Biochemist: This site mixes greasy side chains with charged ones, so a binder must cover the first without leaving the second unpaired. The target is a DUF5659 domain-containing protein from the Microgenomates group.

Target sequence: MRMQNQYKTSDFQLASFLFANGIRLTEISFISSKRAEFTFEAPDYLDSLIQDFWNDRPSIGPLSLFSAQKSLKHRLYEYEYQNTKP

Starting minibinder sequence: FLGDQGDELIRAFRRILRSLRRRARSRSAERRIRRIERMVRDFKRAYLANKDILEDDEVPIEEQMRVSDALDDMAERILIDMERLERDL

Predicted starting complex, target first:
Amino acid sequence: MRMQNQYKTSDFQLASFLFANGIRLTEISFISSKRAEFTFEAPDYLDSLIQDFWNDRPSIGPLSLFSAQKSLKHRLYEYEYQNTKP
Amino acid sequence: FLGDQGDELIRAFRRILRSLRRRARSRSAERRIRRIERMVRDFKRAYLANKDILEDDEVPIEEQMRVSDALDDMAERILIDMERLERDL
Repeated sequence: MRMQNQYKTSDFQLASFLFANGIRLTEISFISSKRAEFTFEAPDYLDSLIQDFWNDRPSIGPLSLFSAQKSLKHRLYEYEYQNTKP
Repeated sequence: FLGDQGDELIRAFRRILRSLRRRARSRSAERRIRRIERMVRDFKRAYLANKDILEDDEVPIEEQMRVSDALDDMAERILIDMERLERDL
């Protein structure tokens, strides 16, 4: 059973897809060194959107997905940098 | 960091190239496809040469991000060129 109003995933490709589709990212947490878990708000249509991703029917083009991936990588960098500063 | 993205990008590039090749019917489109194919080969070479840096926990994060950004710039140019060609077909 999914936690109400939240969806968590460690799958970077899925997280990038959700981010590109405008799903609000509320938290990034480290599970271990260099491995992160992404927490998103879970609107009513989230399950349908996740099914689209797994069925290779993305609602966005590859450039938009790539831009979202770049954004998430920089958010991970900021988190990693803050946690490893002397 | 997320160095395993390169394999997924290469698979995506190959999928998009197959679609473009099926639709290309002019010498101009064929030349543009060959240019994009060279760019993809260059990206794959650069990615494989730097994959260990991206996956190595001992590499400072600033260096990993410089490498990641350089690879992302190459990938973005490929995607832009693919999108422009797709519009012209």

Structural biologist: All structures and outcomes here are computed, not measured. The starting binder has no reliable pose. Each trial is compared with the best design so far, the reference.

Biochemist: Trial 1 is F1D/L2H/M65Y, in the binder's opening loop and third helix. Help or hindrance?

Structural biologist: A predicted hindrance. Without a reliable pose before or after, no contact explains it.

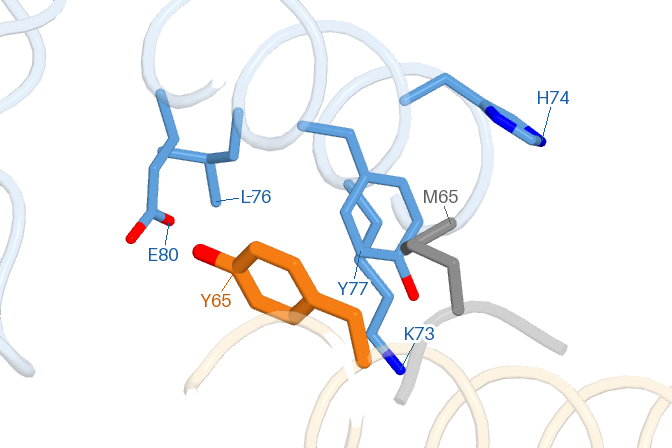
M65Y near target Lys73, His74 and Tyr77, with the old side chain gray, the new orange and target residues blue. Only one of the repeated predictions is pictured each time, with dashes for its possible hydrogen bonds; only those that persist from model to model count as bonds in the text.

Biochemist: Does Q5D, in that loop, improve the fit?

Structural biologist: No, predicted binding worsens, and the binder's placement remains uncertain.

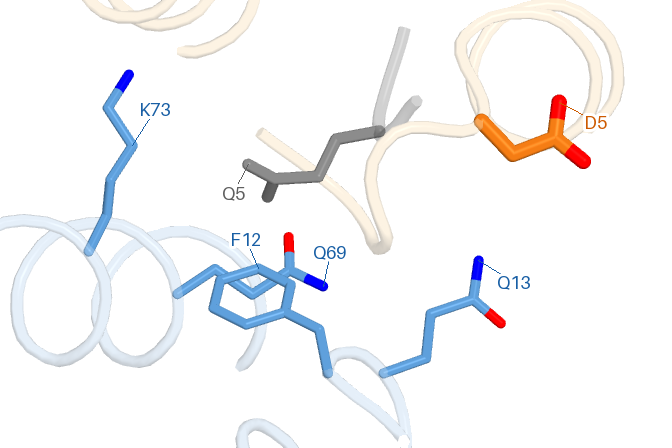
Q5D with target Phe12, Gln13, Gln69 and Lys73.

Biochemist: What's the verdict on E76P, in the third helix?

Structural biologist: Unfavorable: weaker predicted binding. Proline may disrupt the helix, though there is no trustworthy pose to check.

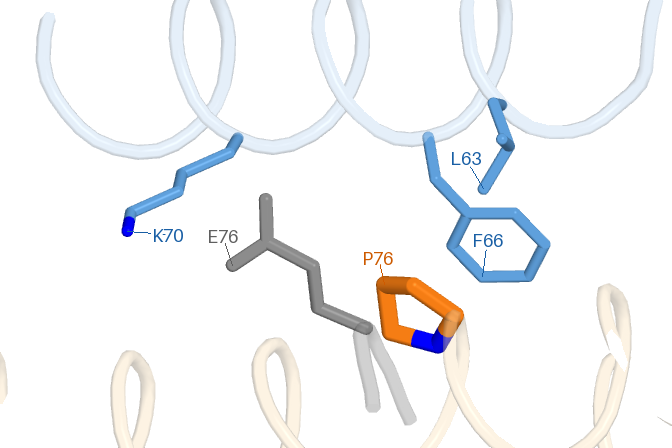
E76P with target Leu63, Phe66 and Lys70.

Biochemist: Would D56T, in a later loop, bind better or worse?

Structural biologist: Neither; it is modelled as about the same, still without a settled pose. The reference stands.

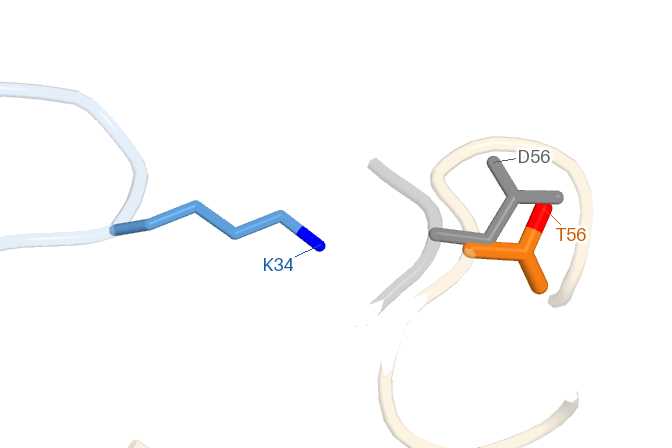
D56T with target Lys34.

Biochemist: Claim: Q5F/A75L, in the opening loop and third helix, makes a better binder. Agree?

Structural biologist: Disagree; it is predicted to bind worse. The extra hydrophobic bulk brings no convincing pose.

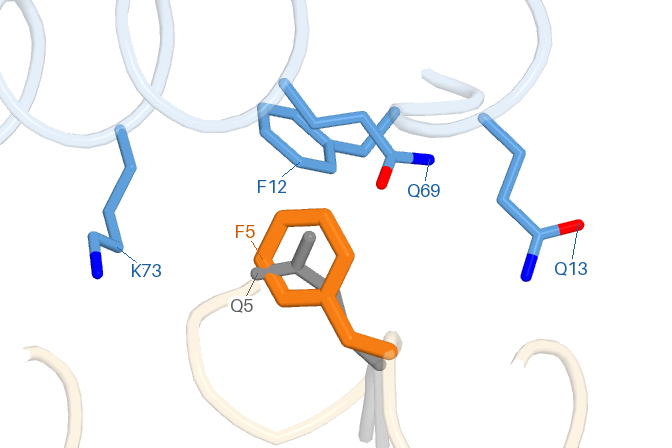
Q5F with target Phe12, Gln13, Gln69 and Lys73.

Biochemist: Is L79F, also in the third helix, a help or a hindrance?

Structural biologist: A large predicted help, and the new reference. A well-defined pose appears, with binder Phe79 against target Pro62, Leu63 and Phe66. The broad ring probably covers this hydrophobic patch better than leucine can.

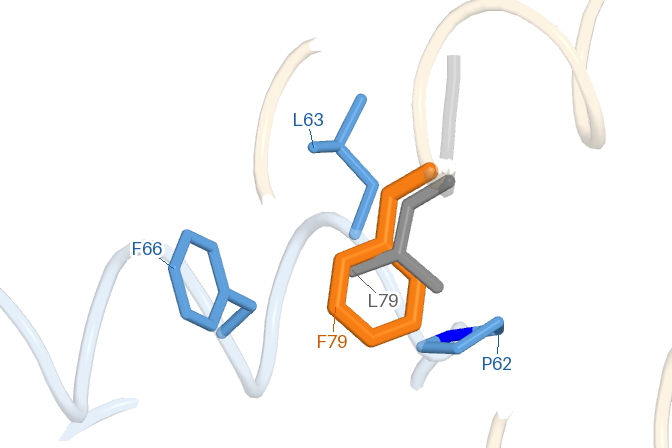
L79F with target Pro62, Leu63 and Phe66.

Biochemist: Take Q5R/D72L/I80L. Binder Gln5 hydrogen-bonds to target Gln69 and Lys73. Binder Asp72 lies against target Phe66 and Lys70 and pairs with Lys73, while binder Ile80 touches target Leu63. Does the fit improve?

Structural biologist: No, predicted binding is far worse, and the pose becomes unreliable. Removing target Lys73's acidic partner while adding a positive charge nearby could be responsible, but no substitution is isolated.

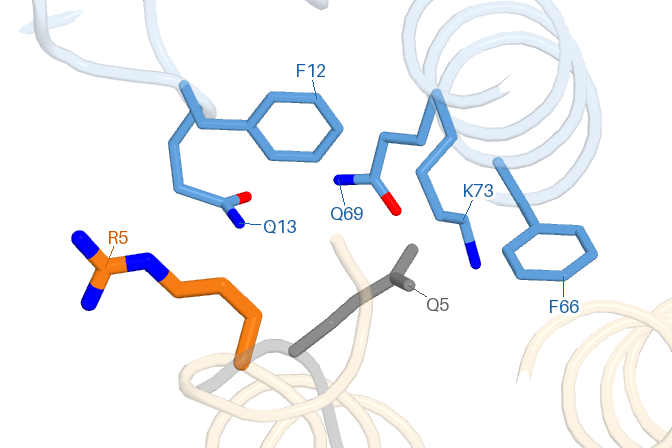
Q5R, laid onto the earlier design's pose, with target Phe12, Gln69 and Lys73.

Biochemist: Binder Met65 rests on target His74 and Tyr77. Your verdict on M65E?

Structural biologist: Favorable: stronger predicted binding, so it is kept. Binder Glu65 lies against target Tyr77 and Tyr81 and hydrogen-bonds to the latter. Binder Leu2 also gains target Phe12, and binder Ser68 gains target Tyr77. Glutamate plausibly retains methionine's flexible reach while offering a polar tip to a tyrosine hydroxyl.

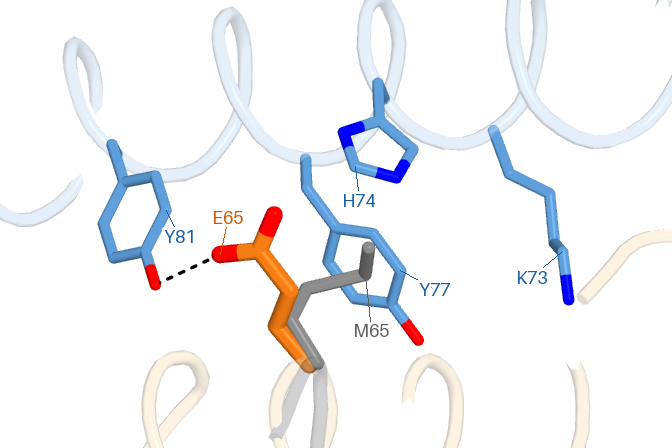
M65E with target His74, Tyr77 and Tyr81.

Biochemist: Binder Gln5 now touches target Phe12 as well as bonding to Gln69 and Lys73. Binder Glu8, in the first helix, touches target Gln13. Would Q5D/E8G bind better or worse?

Structural biologist: Better in the model, and both are carried forward. Binder Asp5 only grazes target Gln13, and Gly8 has no lasting contact. However, binder Phe1 gains target Tyr77 and Glu80, and binder Leu2 moves from target Phe12 to Phe30. Smaller side chains may let the loop resettle. Q5D alone hurt the starting design, so neither substitution can take individual credit.

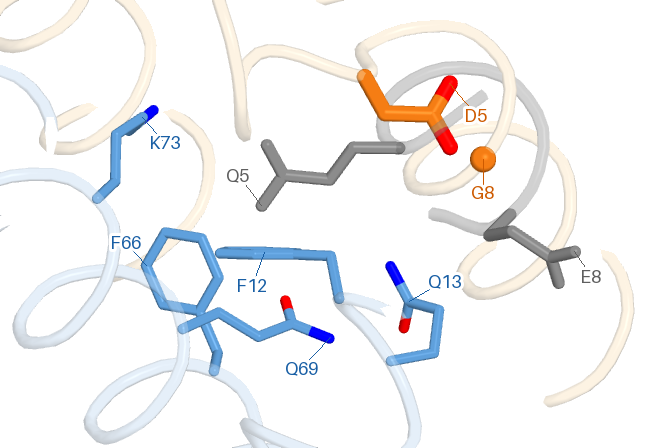
Q5D/E8G with target Phe12, Gln13, Gln69 and Lys73.

Biochemist: Binder Ala12, in the first helix, has no consistent target contact. Claim: A12T binds better.

Structural biologist: Disagree; predicted binding is worse. Binder Thr12 hydrogen-bonds to target Gln13, and binder Leu9 and Arg15 find new contacts. But Leu9 leaves target Phe66, and binder Asp4 loses target Lys73 and Tyr77. In this background, the losses seem to outweigh the gains.

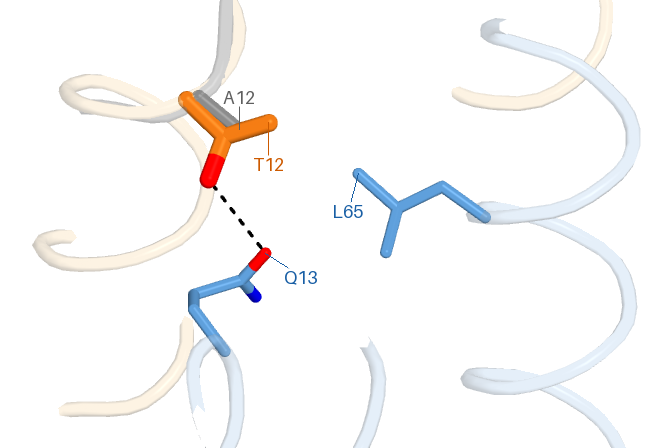
A12T, with the old binder laid onto the new pose, near target Gln13 and Leu65.

Biochemist: Neither binder Arg15, in the first helix, nor Arg77, in the third, steadily touches the target. Does R15S/R77D help or hinder?

Structural biologist: It hinders, by prediction. Neither replacement holds a contact, while binder Leu2 trades target Phe30 and Lys34 for Leu76. Any effect looks indirect.

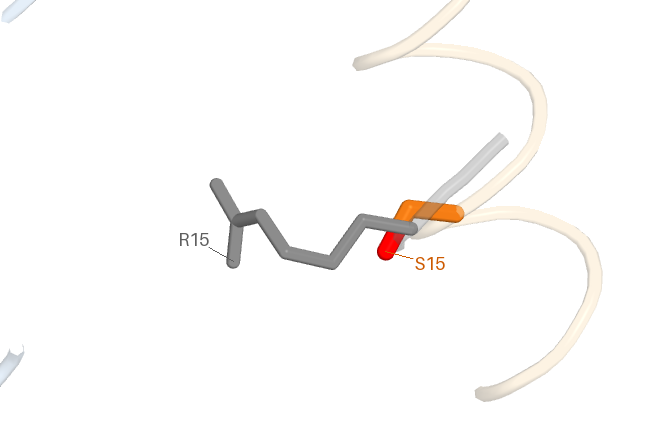
R15S, with no target residue close enough to draw.

Biochemist: Binder Asp69, in the third helix, hydrogen-bonds to target His74. Does D69E improve complementarity?

Structural biologist: No, modelled binding worsens. Binder Glu69 keeps no steady contact. The charge is unchanged, so the extra methylene probably misplaces the carboxylate.

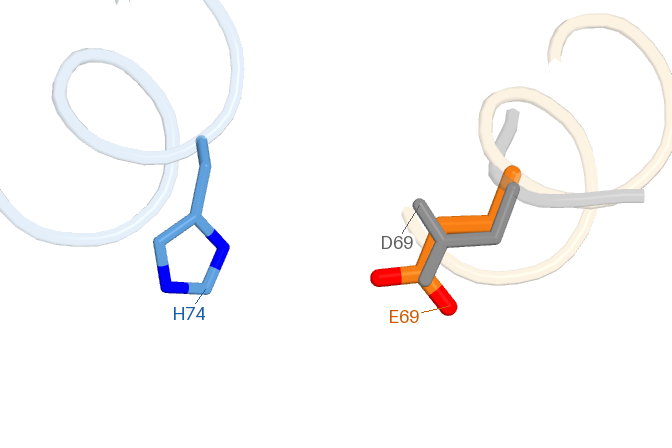
D69E with target His74.

Biochemist: Binder Glu65 leans on target Tyr77 in this reference. What about E65D?

Structural biologist: Very unfavorable: much weaker predicted binding. Binder Asp65 loses that contact and the pose shifts. Binder Arg15 and Arg18 gain salt bridges to target Asp56, but binder Phe1 leaves target Tyr77 and Glu80, and binder Leu2 leaves target Phe30. Aspartate seems too short, so charge alone is not enough.

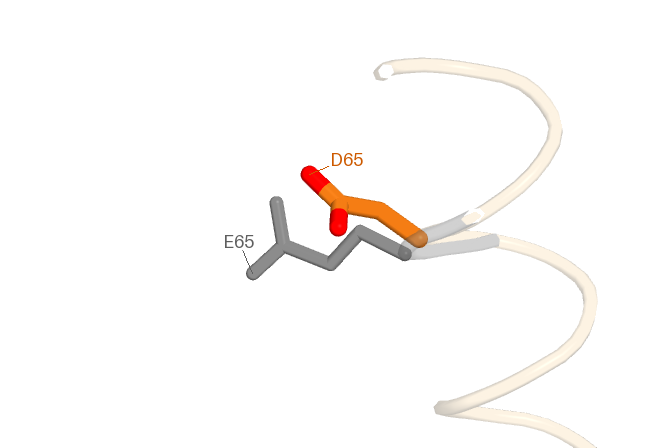
E65D, with the old binder laid onto the new pose and no target residue close enough to draw.

Biochemist: Would R15S alone, replacing that binder arginine with no steady partner, be better or worse?

Structural biologist: Far worse than the reference in the prediction, although binder Ser15 hydrogen-bonds to target Asp56. The contacts don't explain the drop.

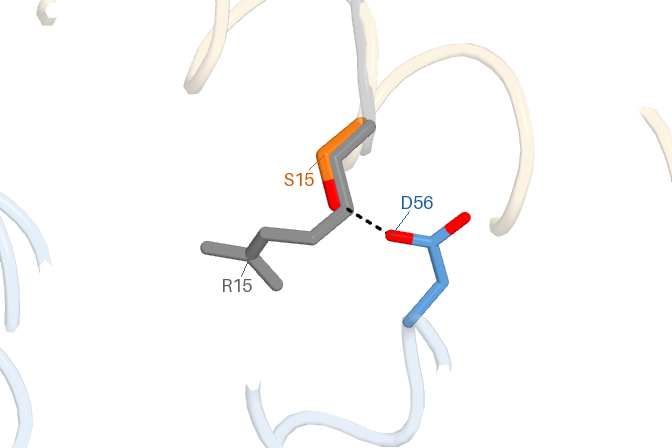
R15S, with the old binder laid onto the new pose, near target Asp56.

Biochemist: Binder Glu76 sits against target Phe66 and forms a salt bridge with Lys70. Claim: E76H is the better binder.

Structural biologist: Disagree; it is expected to bind worse. Binder His76 keeps target Phe66 but loses the salt bridge, a likely cost. Binder Leu9, Gln64 and Asp69 also lose target Phe66, Tyr77 and His74, respectively. New salt bridges from binder Arg15 and Arg18 to target Asp56 apparently don't compensate.

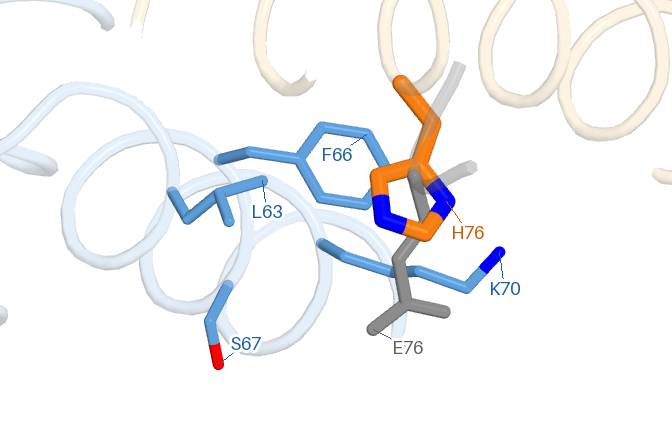
E76H with target Phe66 and Lys70.

Biochemist: Binder Phe1 lies on target Leu76, Tyr77 and Glu80, while binder Ala12 and Arg15 have no steady partners. Is F1P/A12T/R15S a help or a hindrance?

Structural biologist: A predicted help, and all three are kept. Binder Pro1 only brushes target Glu80, but binder Leu2 now nestles against target Leu76 and Glu80, with a backbone hydrogen bond to the latter. Binder Thr12 and Ser15 hydrogen-bond to target Gln13 and Asp56, respectively. Binder Asp4, Leu9 and Ile61 lose packing on target Lys73, Phe66 and Tyr77, respectively. A12T and R15S each hurt alone, so their effect depends on context. Proline may reseat the loop to suit them, but F1P is never tried alone.

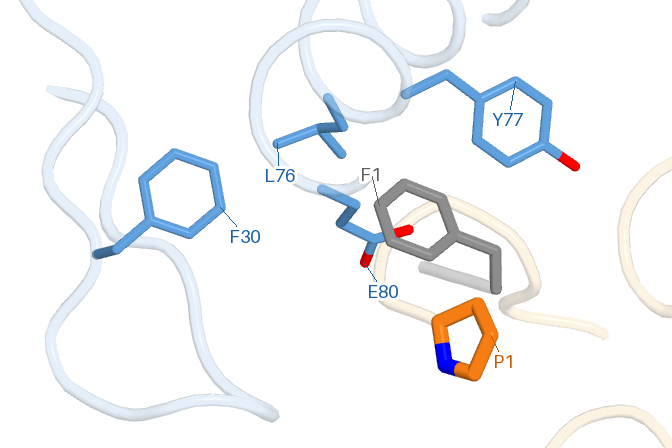
F1P with target Phe30, Leu76, Tyr77 and Glu80.

Biochemist: Which design is best overall?

Structural biologist: That one, which carries F1P/Q5D/E8G/A12T/R15S/M65E/L79F. It has a confidently modelled interface and far better predicted binding than the start.

Final sequence: PLGDDGDGLIRTFRSILRSLRRRARSRSAERRIRRIERMVRDFKRAYLANKDILEDDEVPIEEQERVSDALDDMAERIFIDMERLERDL

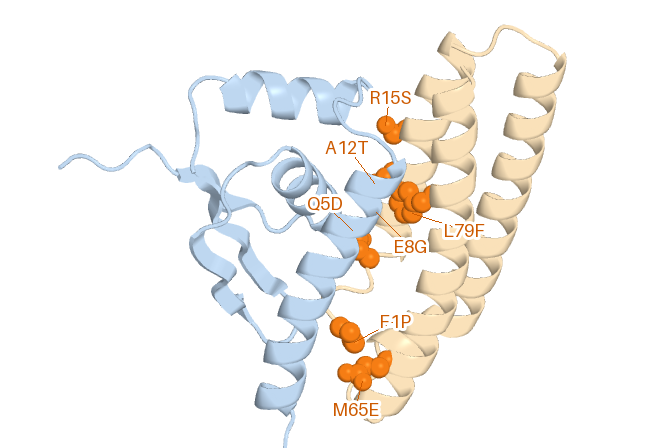
The final complex, with the target pale blue, the binder pale orange and side chains that differ from the start as orange spheres.

Biochemist: So what does this target want from a binder?

Structural biologist: The predictions favor an aromatic ring at binder position 79, over the target patch of Pro62, Leu63 and Phe66, with binder Ile16, Met82 and Glu83 also covering Pro62. At the other end, they favor hydrophobic binder Leu2 among target Phe30, Leu76 and Glu80.

Acids are favored along the binder's third helix: a long Glu65 reaching target Tyr77, Asp72 pairing with target Lys73, and Glu76 against target Phe66. Binder Asp69 is preferred short, although its bond to target His74 is not among the final contacts. On the binder's first helix, Arg11 and Arg18 pair with target Asp11 and Asp56, while small polar residues at 12 and 15 are favored only together with Pro1.

The predictions argue against swapping aspartate and glutamate at binder positions 65 and 69, putting proline or histidine at 76, or assuming that a new hydrogen bond pays for the contacts it displaces.